# Tuning a minibinder against a Providencia enzyme

The starting design is an 83-residue minibinder that sets a helix and the edge of a small sheet against its target, an aminotransferase class I/II-fold pyridoxal phosphate-dependent enzyme from Providencia. All structures and outcomes here are computed, not measured.

Target sequence: MKLAQENDGVILINPDNPSGNFIPYKDLLELINWFKANKKTFIVDESFVDFAENGLDSTLMKEEILNLYSGLIVIKSISKSYGVPGIRLGVIASSNTELISLIKKSIPVWNINSLGEFFFQIIGKYEKVYASACKQIITERNSLFDALSKNKLLTPIKSQANYILCKVSLISSKELIEILCTEYNILAKDCAEKKGFDNQPYIRLAVRDSVDNQHLIDSLLEIESKVK

Starting design: MRPSVEDLRDELDDEHPELFEFLELGEREFGIDFAFVVLGEDAAGNAAKLAEIIAEEDRASGPSFPIVSISPFPSRRYPVRRR

Predicted structure:
Amino acid sequence: MKLAQENDGVILINPDNPSGNFIPYKDLLELINWFKANKKTFIVDESFVDFAENGLDSTLMKEEILNLYSGLIVIKSISKSYGVPGIRLGVIASSNTELISLIKKSIPVWNINSLGEFFFQIIGKYEKVYASACKQIITERNSLFDALSKNKLLTPIKSQANYILCKVSLISSKELIEILCTEYNILAKDCAEKKGFDNQPYIRLAVRDSVDNQHLIDSLLEIESKVK
Amino acid sequence: MRPSVEDLRDELDDEHPELFEFLELGEREFGIDFAFVVLGEDAAGNAAKLAEIIAEEDRASGPSFPIVSISPFPSRRYPVRRR
């Protein structure tokens, strides 16, 4: 790939994993222009963008955006969205047709379409149902965030993904993860040992349906009541 | 050194398989070094902030990008020694 041989590239995950931070569309356009001016490859993974409040309208996976810079590559994993077991589904989009042709020859295990055409063919049949499901995840995320904000063990960070990163107080993240797993059958991700966290006690909590979220909330209240 | 694709898989909880396969292809077929960057929580000026970070690092360390993670943790970066 000629761009990659001549210049270093940058990988951005937006919304971020594990924080759920979201860089708005306007700022992404400024970044694209900067990478274009400096002839550097810009890779954006948008696997969680559909859960951002305006993500369905603010995706970079649009022809007019991809055509701004051939060094822009947008990647999205969508395999669990369709409920078909064992089928791996994802999109790599770029206006660099030579790159797309090379990728198609080299990665046979998942579908690759420029401009996101493949996943819109599948989603087009269920567009209203999918949009409704995304709105429900946003509602559940907001309700869960509010509940987590009231628990003295946790300081949640606002998220535009289907998970919430939380700083743990009063006990270690390792201890809280262990209690959630062994006493409440809740799996959460301990982020303390991830690079850049410097062993600070952070965990990532998934946003699920209302029943699962309520179980998590109730479990955390019980744990809170036992901590002095 | 920069994180391997395997290191990125572990850091991202294996949740980005298409990205990881693309990066493996780039390394195998083209010998490409990619820096991994996560841009921070407040969006205003992110392009200018990124450009400043890269320009400062290029002056200090030579022509390679650093890996920079910009998140709610200002010091969050993947460690990369370029030389």

The binder's second helix lays L19 and F22 on a hydrophobic patch that includes target I11, I43 and I75, while its first strand pairs with target I11. Acidic binder residues D13 and E15 meet target lysines and arginine, and the third helix rests on target L31 and W34.

Every change is made to the binder. Each trial is compared with the parent sequence, meaning the best design so far.

## Trial 1: F30R, F36L, R76S

Binder F30 touches target M1 and L102, F36 touches target I11, and R76 forms a salt bridge with target D16. Is predicted binding tighter, looser or the same with these changes?

Looser, and the variant has no reliable placement. Giving up two aromatic rings and a charge pair may be too much at once. The starting design remains the parent sequence.

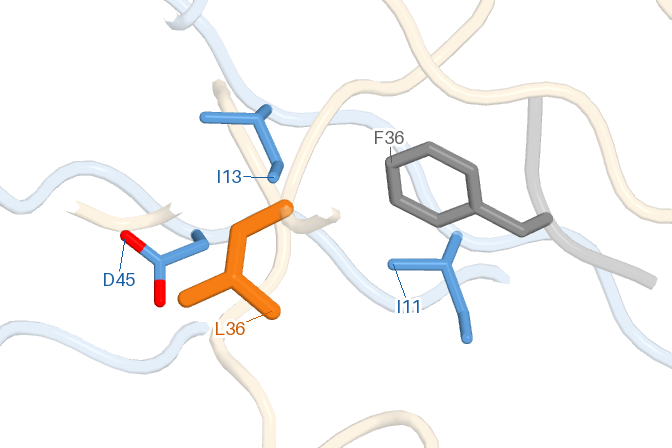
F36L near target I11, I13 and D45, with the variant laid onto the earlier pose; the old side chain is gray, the new one orange and the target blue. The close-ups each come from a single predicted structure, whose polar contacts are dashed; the text follows the consensus of the predictions, so the two can differ.

## Trial 2: F30Y, D33S, A35I

Binder F30 sits on target M1 and L102, D33 has no consistent partner, and A35 pairs its backbone with target I11. Could these changes boost predicted binding?

No, they likely reduce it, and are dropped. The model cannot settle on a bound arrangement, so the cause stays unclear.

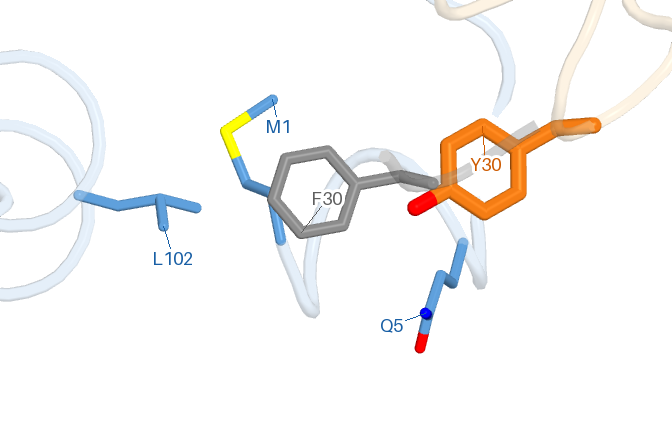
F30Y near target M1, Q5 and L102, with the variant overlaid on the earlier pose.

## Trial 3: V37W

Binder V37, in the first strand, hydrogen-bonds backbone to backbone with target I11. Does tryptophan leave predicted affinity intact?

No, it drops, and valine stays. No dependable pose emerges. Valine favors strands, and a bulky indole may crowd the place where these two meet.

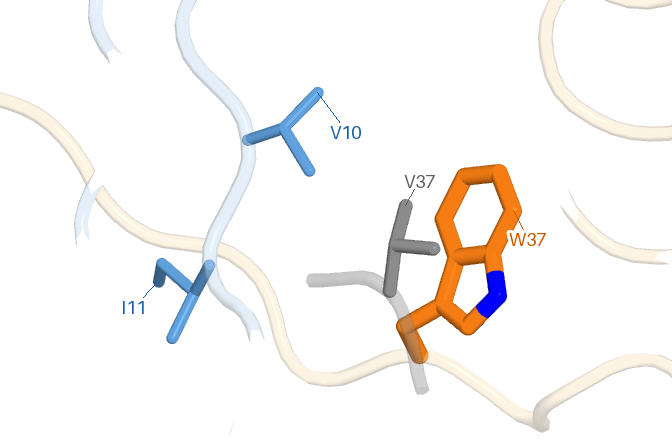
V37W beside target V10 and I11, with the variant overlaid on the earlier pose.

## Trial 4: F22L, L50F, P72E

Binder F22 nestles among target I43, I73, I75, I92 and I103. L50 touches target L31, and P72 grazes target S19, N21 and I157. Does this variant retain, exceed or fall short of the parent sequence's predicted binding?

It falls short and is discarded. Its placement is uncertain. Leucine may underfill the hollow that F22 occupies, though either companion change could also be responsible.

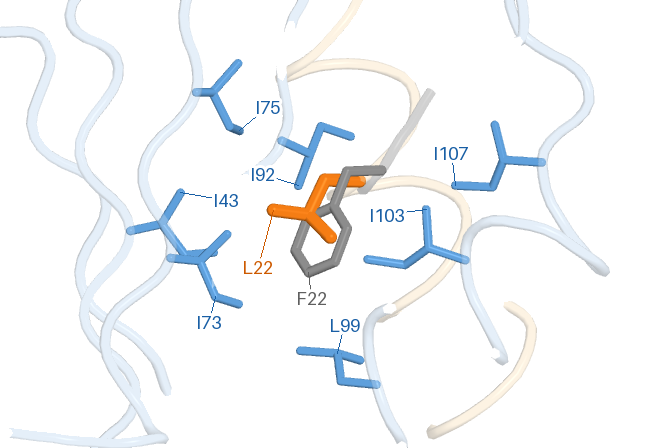
F22L among target I43, I73, I75, I92 and I103.

## Trial 5: A47R, P66L, I70F

Binder A47 touches target L31, while P66 and I70, in the second strand, have no steady partners. What is the verdict on predicted binding: tighter, looser or the same?

Much tighter, and this becomes the parent sequence. R47 forms a salt bridge with target E30. L66 makes backbone hydrogen bonds with target G9 and I11, and F70 lies against target D16, N21 and I23.

The second strand now pairs with the target. Proline lacks a backbone NH, so replacing it plausibly opens this edge for hydrogen bonding, although no change is tested alone.

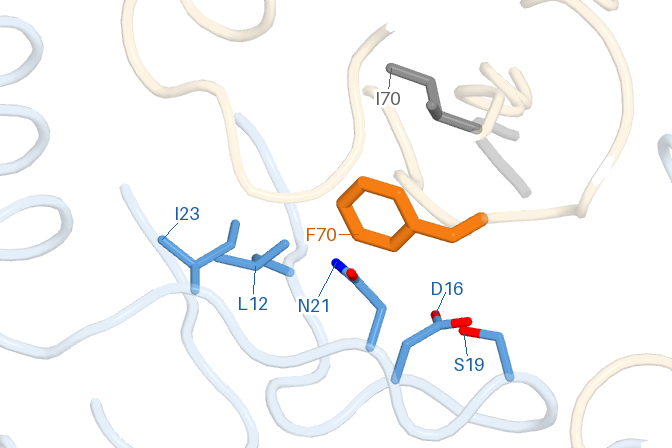
I70F near target L12, D16, N21 and I23, with the old binder overlaid on the new pose.

## Trial 6: E15Q, F36L

Binder E15 hydrogen-bonds to target N17 and forms a salt bridge with target R204. F36 now rests on target K195. Might this pair strengthen predicted binding?

No, it likely weakens binding sharply, and is rejected. L36 still touches target K195, but Q15 only brushes its neighbors. The lost negative charge is the likelier cause, since glutamine has glutamate's length but cannot form the salt bridge.

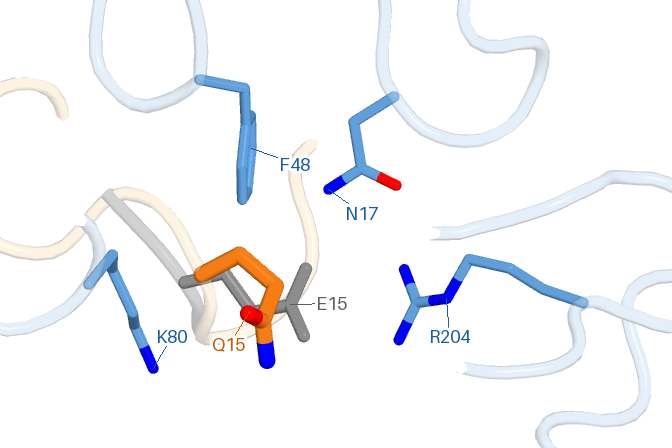
E15Q beside target N17, F48, K80 and R204.

## Trial 7: F30H, I54L, Y78F

Binder F30 touches target M1, K2 and L102, and I54 touches target V10, W34 and F35. Y78 hydrogen-bonds to the backbone of target G196. Does predicted affinity survive these changes?

No, it falls, so the parent sequence stands. H30 keeps only target M1, adding a hydrogen bond to it, and L54 keeps only target V10. F78 still packs but has no hydroxyl to offer target G196. Several small losses may add up.

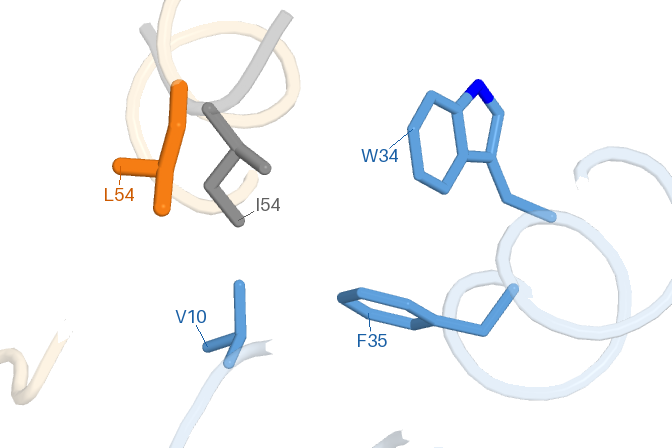
I54L beside target V10, W34 and F35.

## Trial 8: E15R, L19V, F22W

Binder E15 pairs with target R204, L19 touches target I11, I13, D45 and I75, and F22 fills the neighboring hydrophobic hollow. Does the variant match, beat or trail the parent sequence in predicted binding?

It trails by a wide margin and is dropped. No convincing complex forms. Arginine would put a positive charge opposite target R204, while valine and tryptophan reshape the helix's packing face. Any of these could hurt.

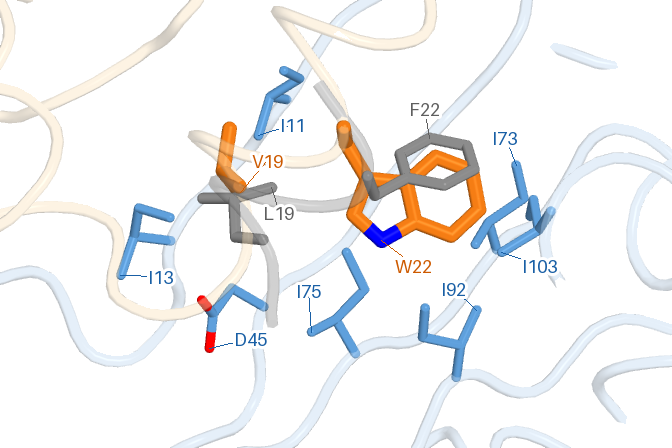
F22W and L19V near target I11, I13, I73, I75, I92 and I103.

## Trial 9: S64R, V68L, F73L

Binder S64 skims target D8 and G9. V68 pairs with target I11 and touches target L12, and F73 lies on target F197, Q200 and Y202. Is binding predicted to tighten, loosen or hold?

It holds about level, and the parent sequence is kept. R64 makes backbone bonds with target N7 and G9, and L68 preserves the strand pairing. L73 leaves target Y202 but stays on F197, which suggests that another hydrophobic side chain can serve there.

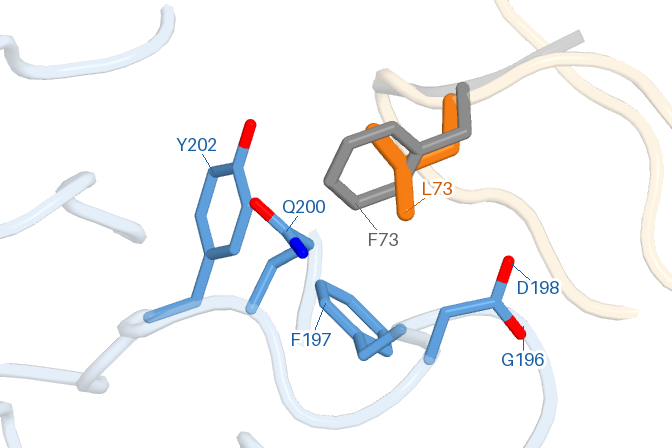
F73L near target F197, D198, Q200 and Y202.

## Trial 10: E15D, P72N, F73Q

Binder E15 engages target N17 and R204. P72 sits against target I157, F197 and Y202, with F73 sharing the two aromatic residues. Could this set raise predicted affinity?

No, it likely lowers it greatly, and is discarded. The pose shifts, though D15 keeps both polar interactions. N72 retains only target I157, and Q73 only Y202, with a hydrogen bond. Neither packs on target F197, pointing to lost hydrophobic cover as the probable cost.

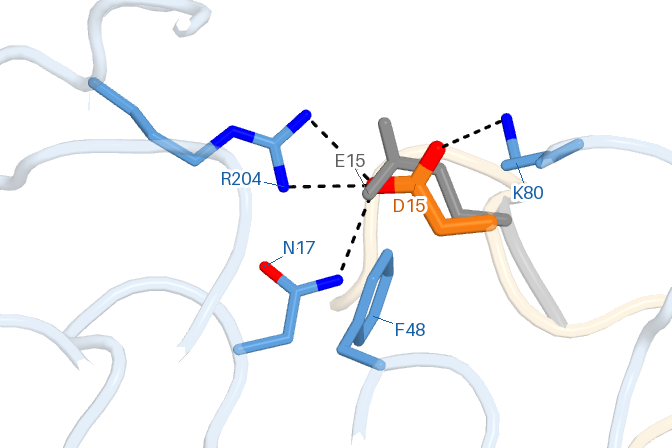
E15D beside target N17, F48, K80 and R204.

## Trial 11: P72W

Binder P72 tucks its small ring against target I157, F197 and Y202. Is predicted affinity preserved with tryptophan?

No, it drops steeply, and proline stays. The variant cannot be placed with confidence. Since this is the only change, hydrophobicity alone seems insufficient here: the site may need proline's compactness or the shape it gives the loop.

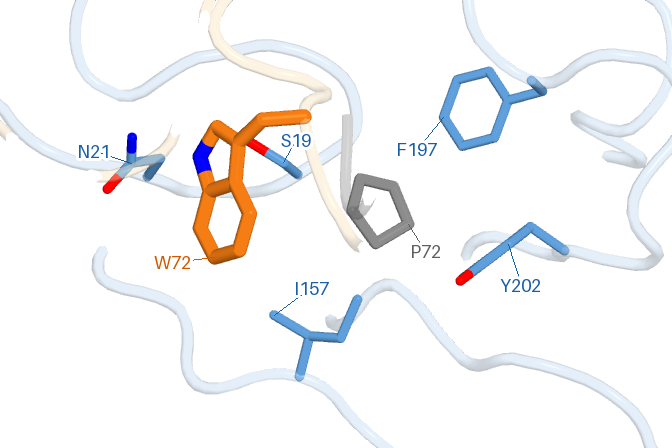
P72W near target I157, F197 and Y202.

## Trial 12: E41L, I54A, S69T

Binder E41 just reaches target I157, I54 touches target V10, W34 and F35, and S69 grazes target D16. Does predicted binding exceed, equal or fall below that of the parent sequence?

It exceeds it, and all three changes carry forward. L41 packs against target N21 and I157, A54 keeps target W34, and T69 remains peripheral. Leucine probably suits the nonpolar I157 better than a carboxylate does, but its share of the gain is unknown.

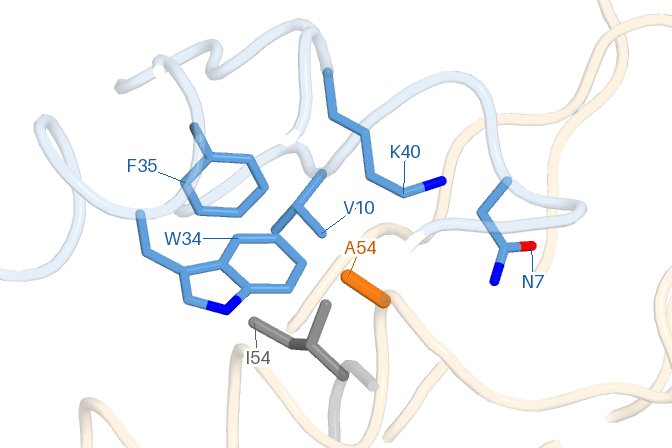
I54A near target V10, W34 and F35.

## Trial 13: L25F, P63Y

Binder L25 lies along target I103, S106 and I107, while P63 hardly reaches target D8. Does the predicted grip get tighter, get looser or stay the same?

Tighter, making this the parent sequence. F25 covers target L102, I103 and S106, and Y63 stays at the fringe. A broad ring may fit this stretch of target helix better, although position 63 could contribute indirectly.

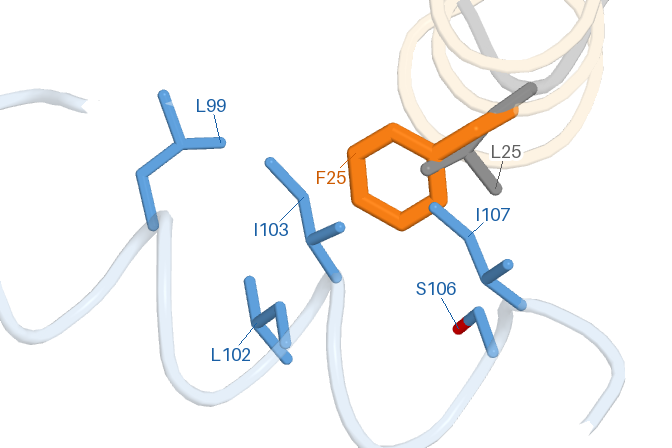
L25F against target L102, I103, S106 and I107.

## Trial 14: V38F, Y63P

Binder V38 touches target K195 and G196, and Y63 brushes target D8. Could phenylalanine at 38, with proline restored at 63, improve predicted binding?

No, binding likely stays about level, and neither is adopted. F38 touches only target G196, and P63 remains marginal. Unless the two effects cancel, tyrosine at 63 matters little, which hints that F25 supplied the previous gain.

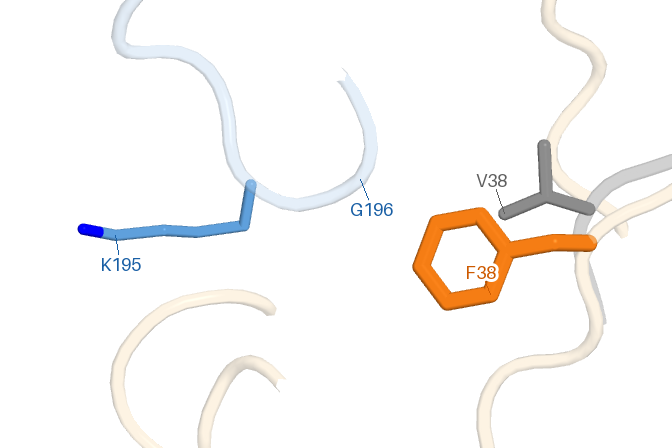
V38F beside target K195 and G196.

## Trial 15: L66Y

Binder L66 pairs through its backbone with target G9 and I11. Does tyrosine leave predicted affinity unchanged?

No, it increases, and Y66 joins the parent sequence. The tyrosine makes the same backbone bonds, so its own contacts do not explain the gain. Elsewhere, binder I32 picks up target L3, R47 reaches target W34, and E56 hydrogen-bonds to target K40. Tyrosine is well suited to strands and may help the surrounding structure settle.

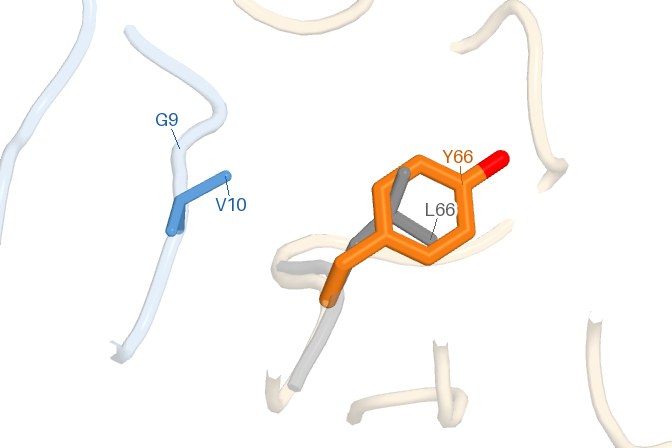
L66Y beside target G9 and V10.

## Trial 16: I67W, F73R

Binder I67 touches target I11, and F73 lies on target F197, Q200 and Y202. Does this variant retain, surpass or fall short of the parent sequence's predicted binding?

It falls far short and is rejected. W67 still touches target I11, while R73 trades its packing for a salt bridge with target D198. Together with the leucine and glutamine variants, this suggests that position 73 needs a hydrophobic side chain, though the bulk of W67 may also hurt.

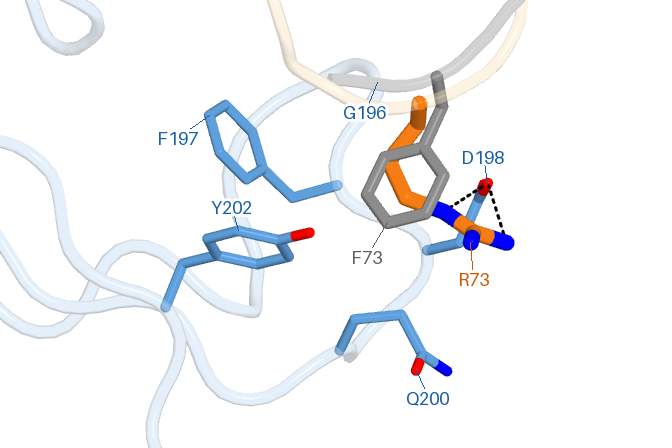
F73R near target F197, D198, Q200 and Y202.

## Trial 17: F25V, S64G, Y66L

Binder F25 covers target L102, I103 and S106. S64 and Y66 both make backbone bonds with target G9, and Y66 also with I11. Is predicted binding tighter, looser or the same?

Much looser, so the parent sequence stays. G64 and L66 keep the backbone bonds, but V25 reaches only target S106 and I107. The variant undoes the favorable L66Y change and probably suffers further from reduced packing at 25. Glycine may also make its loop more flexible.

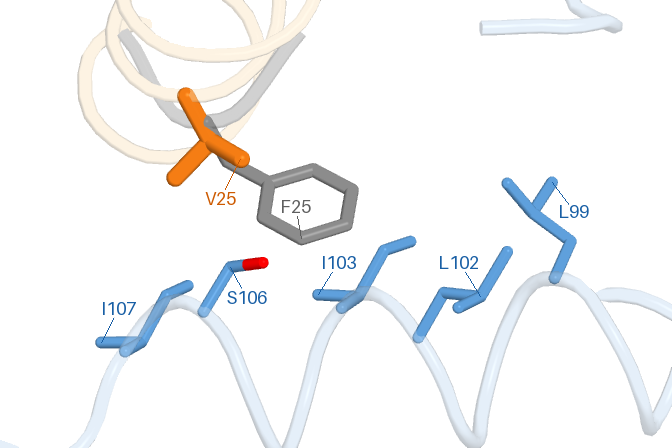
F25V near target L102, I103, S106 and I107.

## What this target wants from a binder

The best design comes from trial 15 and is predicted to bind far better than the start, with a confidently modelled interface. It carries L25F, E41L, A47R, I54A, P63Y, P66Y, S69T and I70F.

Final design: MRPSVEDLRDELDDEHPELFEFLEFGEREFGIDFAFVVLGLDAAGNRAKLAEIAAEEDRASGYSFYIVTFSPFPSRRYPVRRR

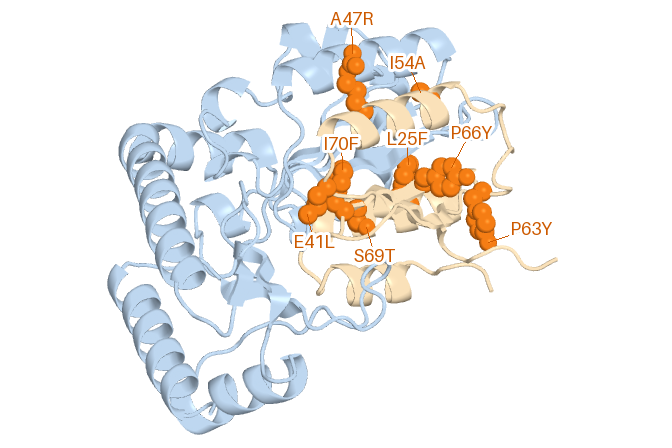
The final complex, with the target pale blue, the binder pale orange and side chains that differ from the start as orange spheres.

The predictions favor a binder strand that pairs with target G9 and I11 through positions 64, 66 and 68. Position 66 should have a free backbone NH, and tyrosine outperforms leucine there.

Around that strand, they favor well-fitted hydrophobic side chains: F22 in the target's isoleucine-lined hollow, F25 on target L102 and I103, F30 at the target's N-terminus, L41 on target I157 and F70 by target I23. The target's F197 and Y202 patch suits a compact proline at 72 and phenylalanine, or perhaps leucine, at 73. The favored charges are an acid at 15 facing target R204 and arginine at 47 facing target E30.

The predictions argue against removing or reversing the charge at 15, placing polar residues at 72 or 73, and shrinking position 25 to valine. Most of these preferences are inferred from grouped changes. Tryptophan at 72, and at 37 in the starting design, lowers predicted binding on its own.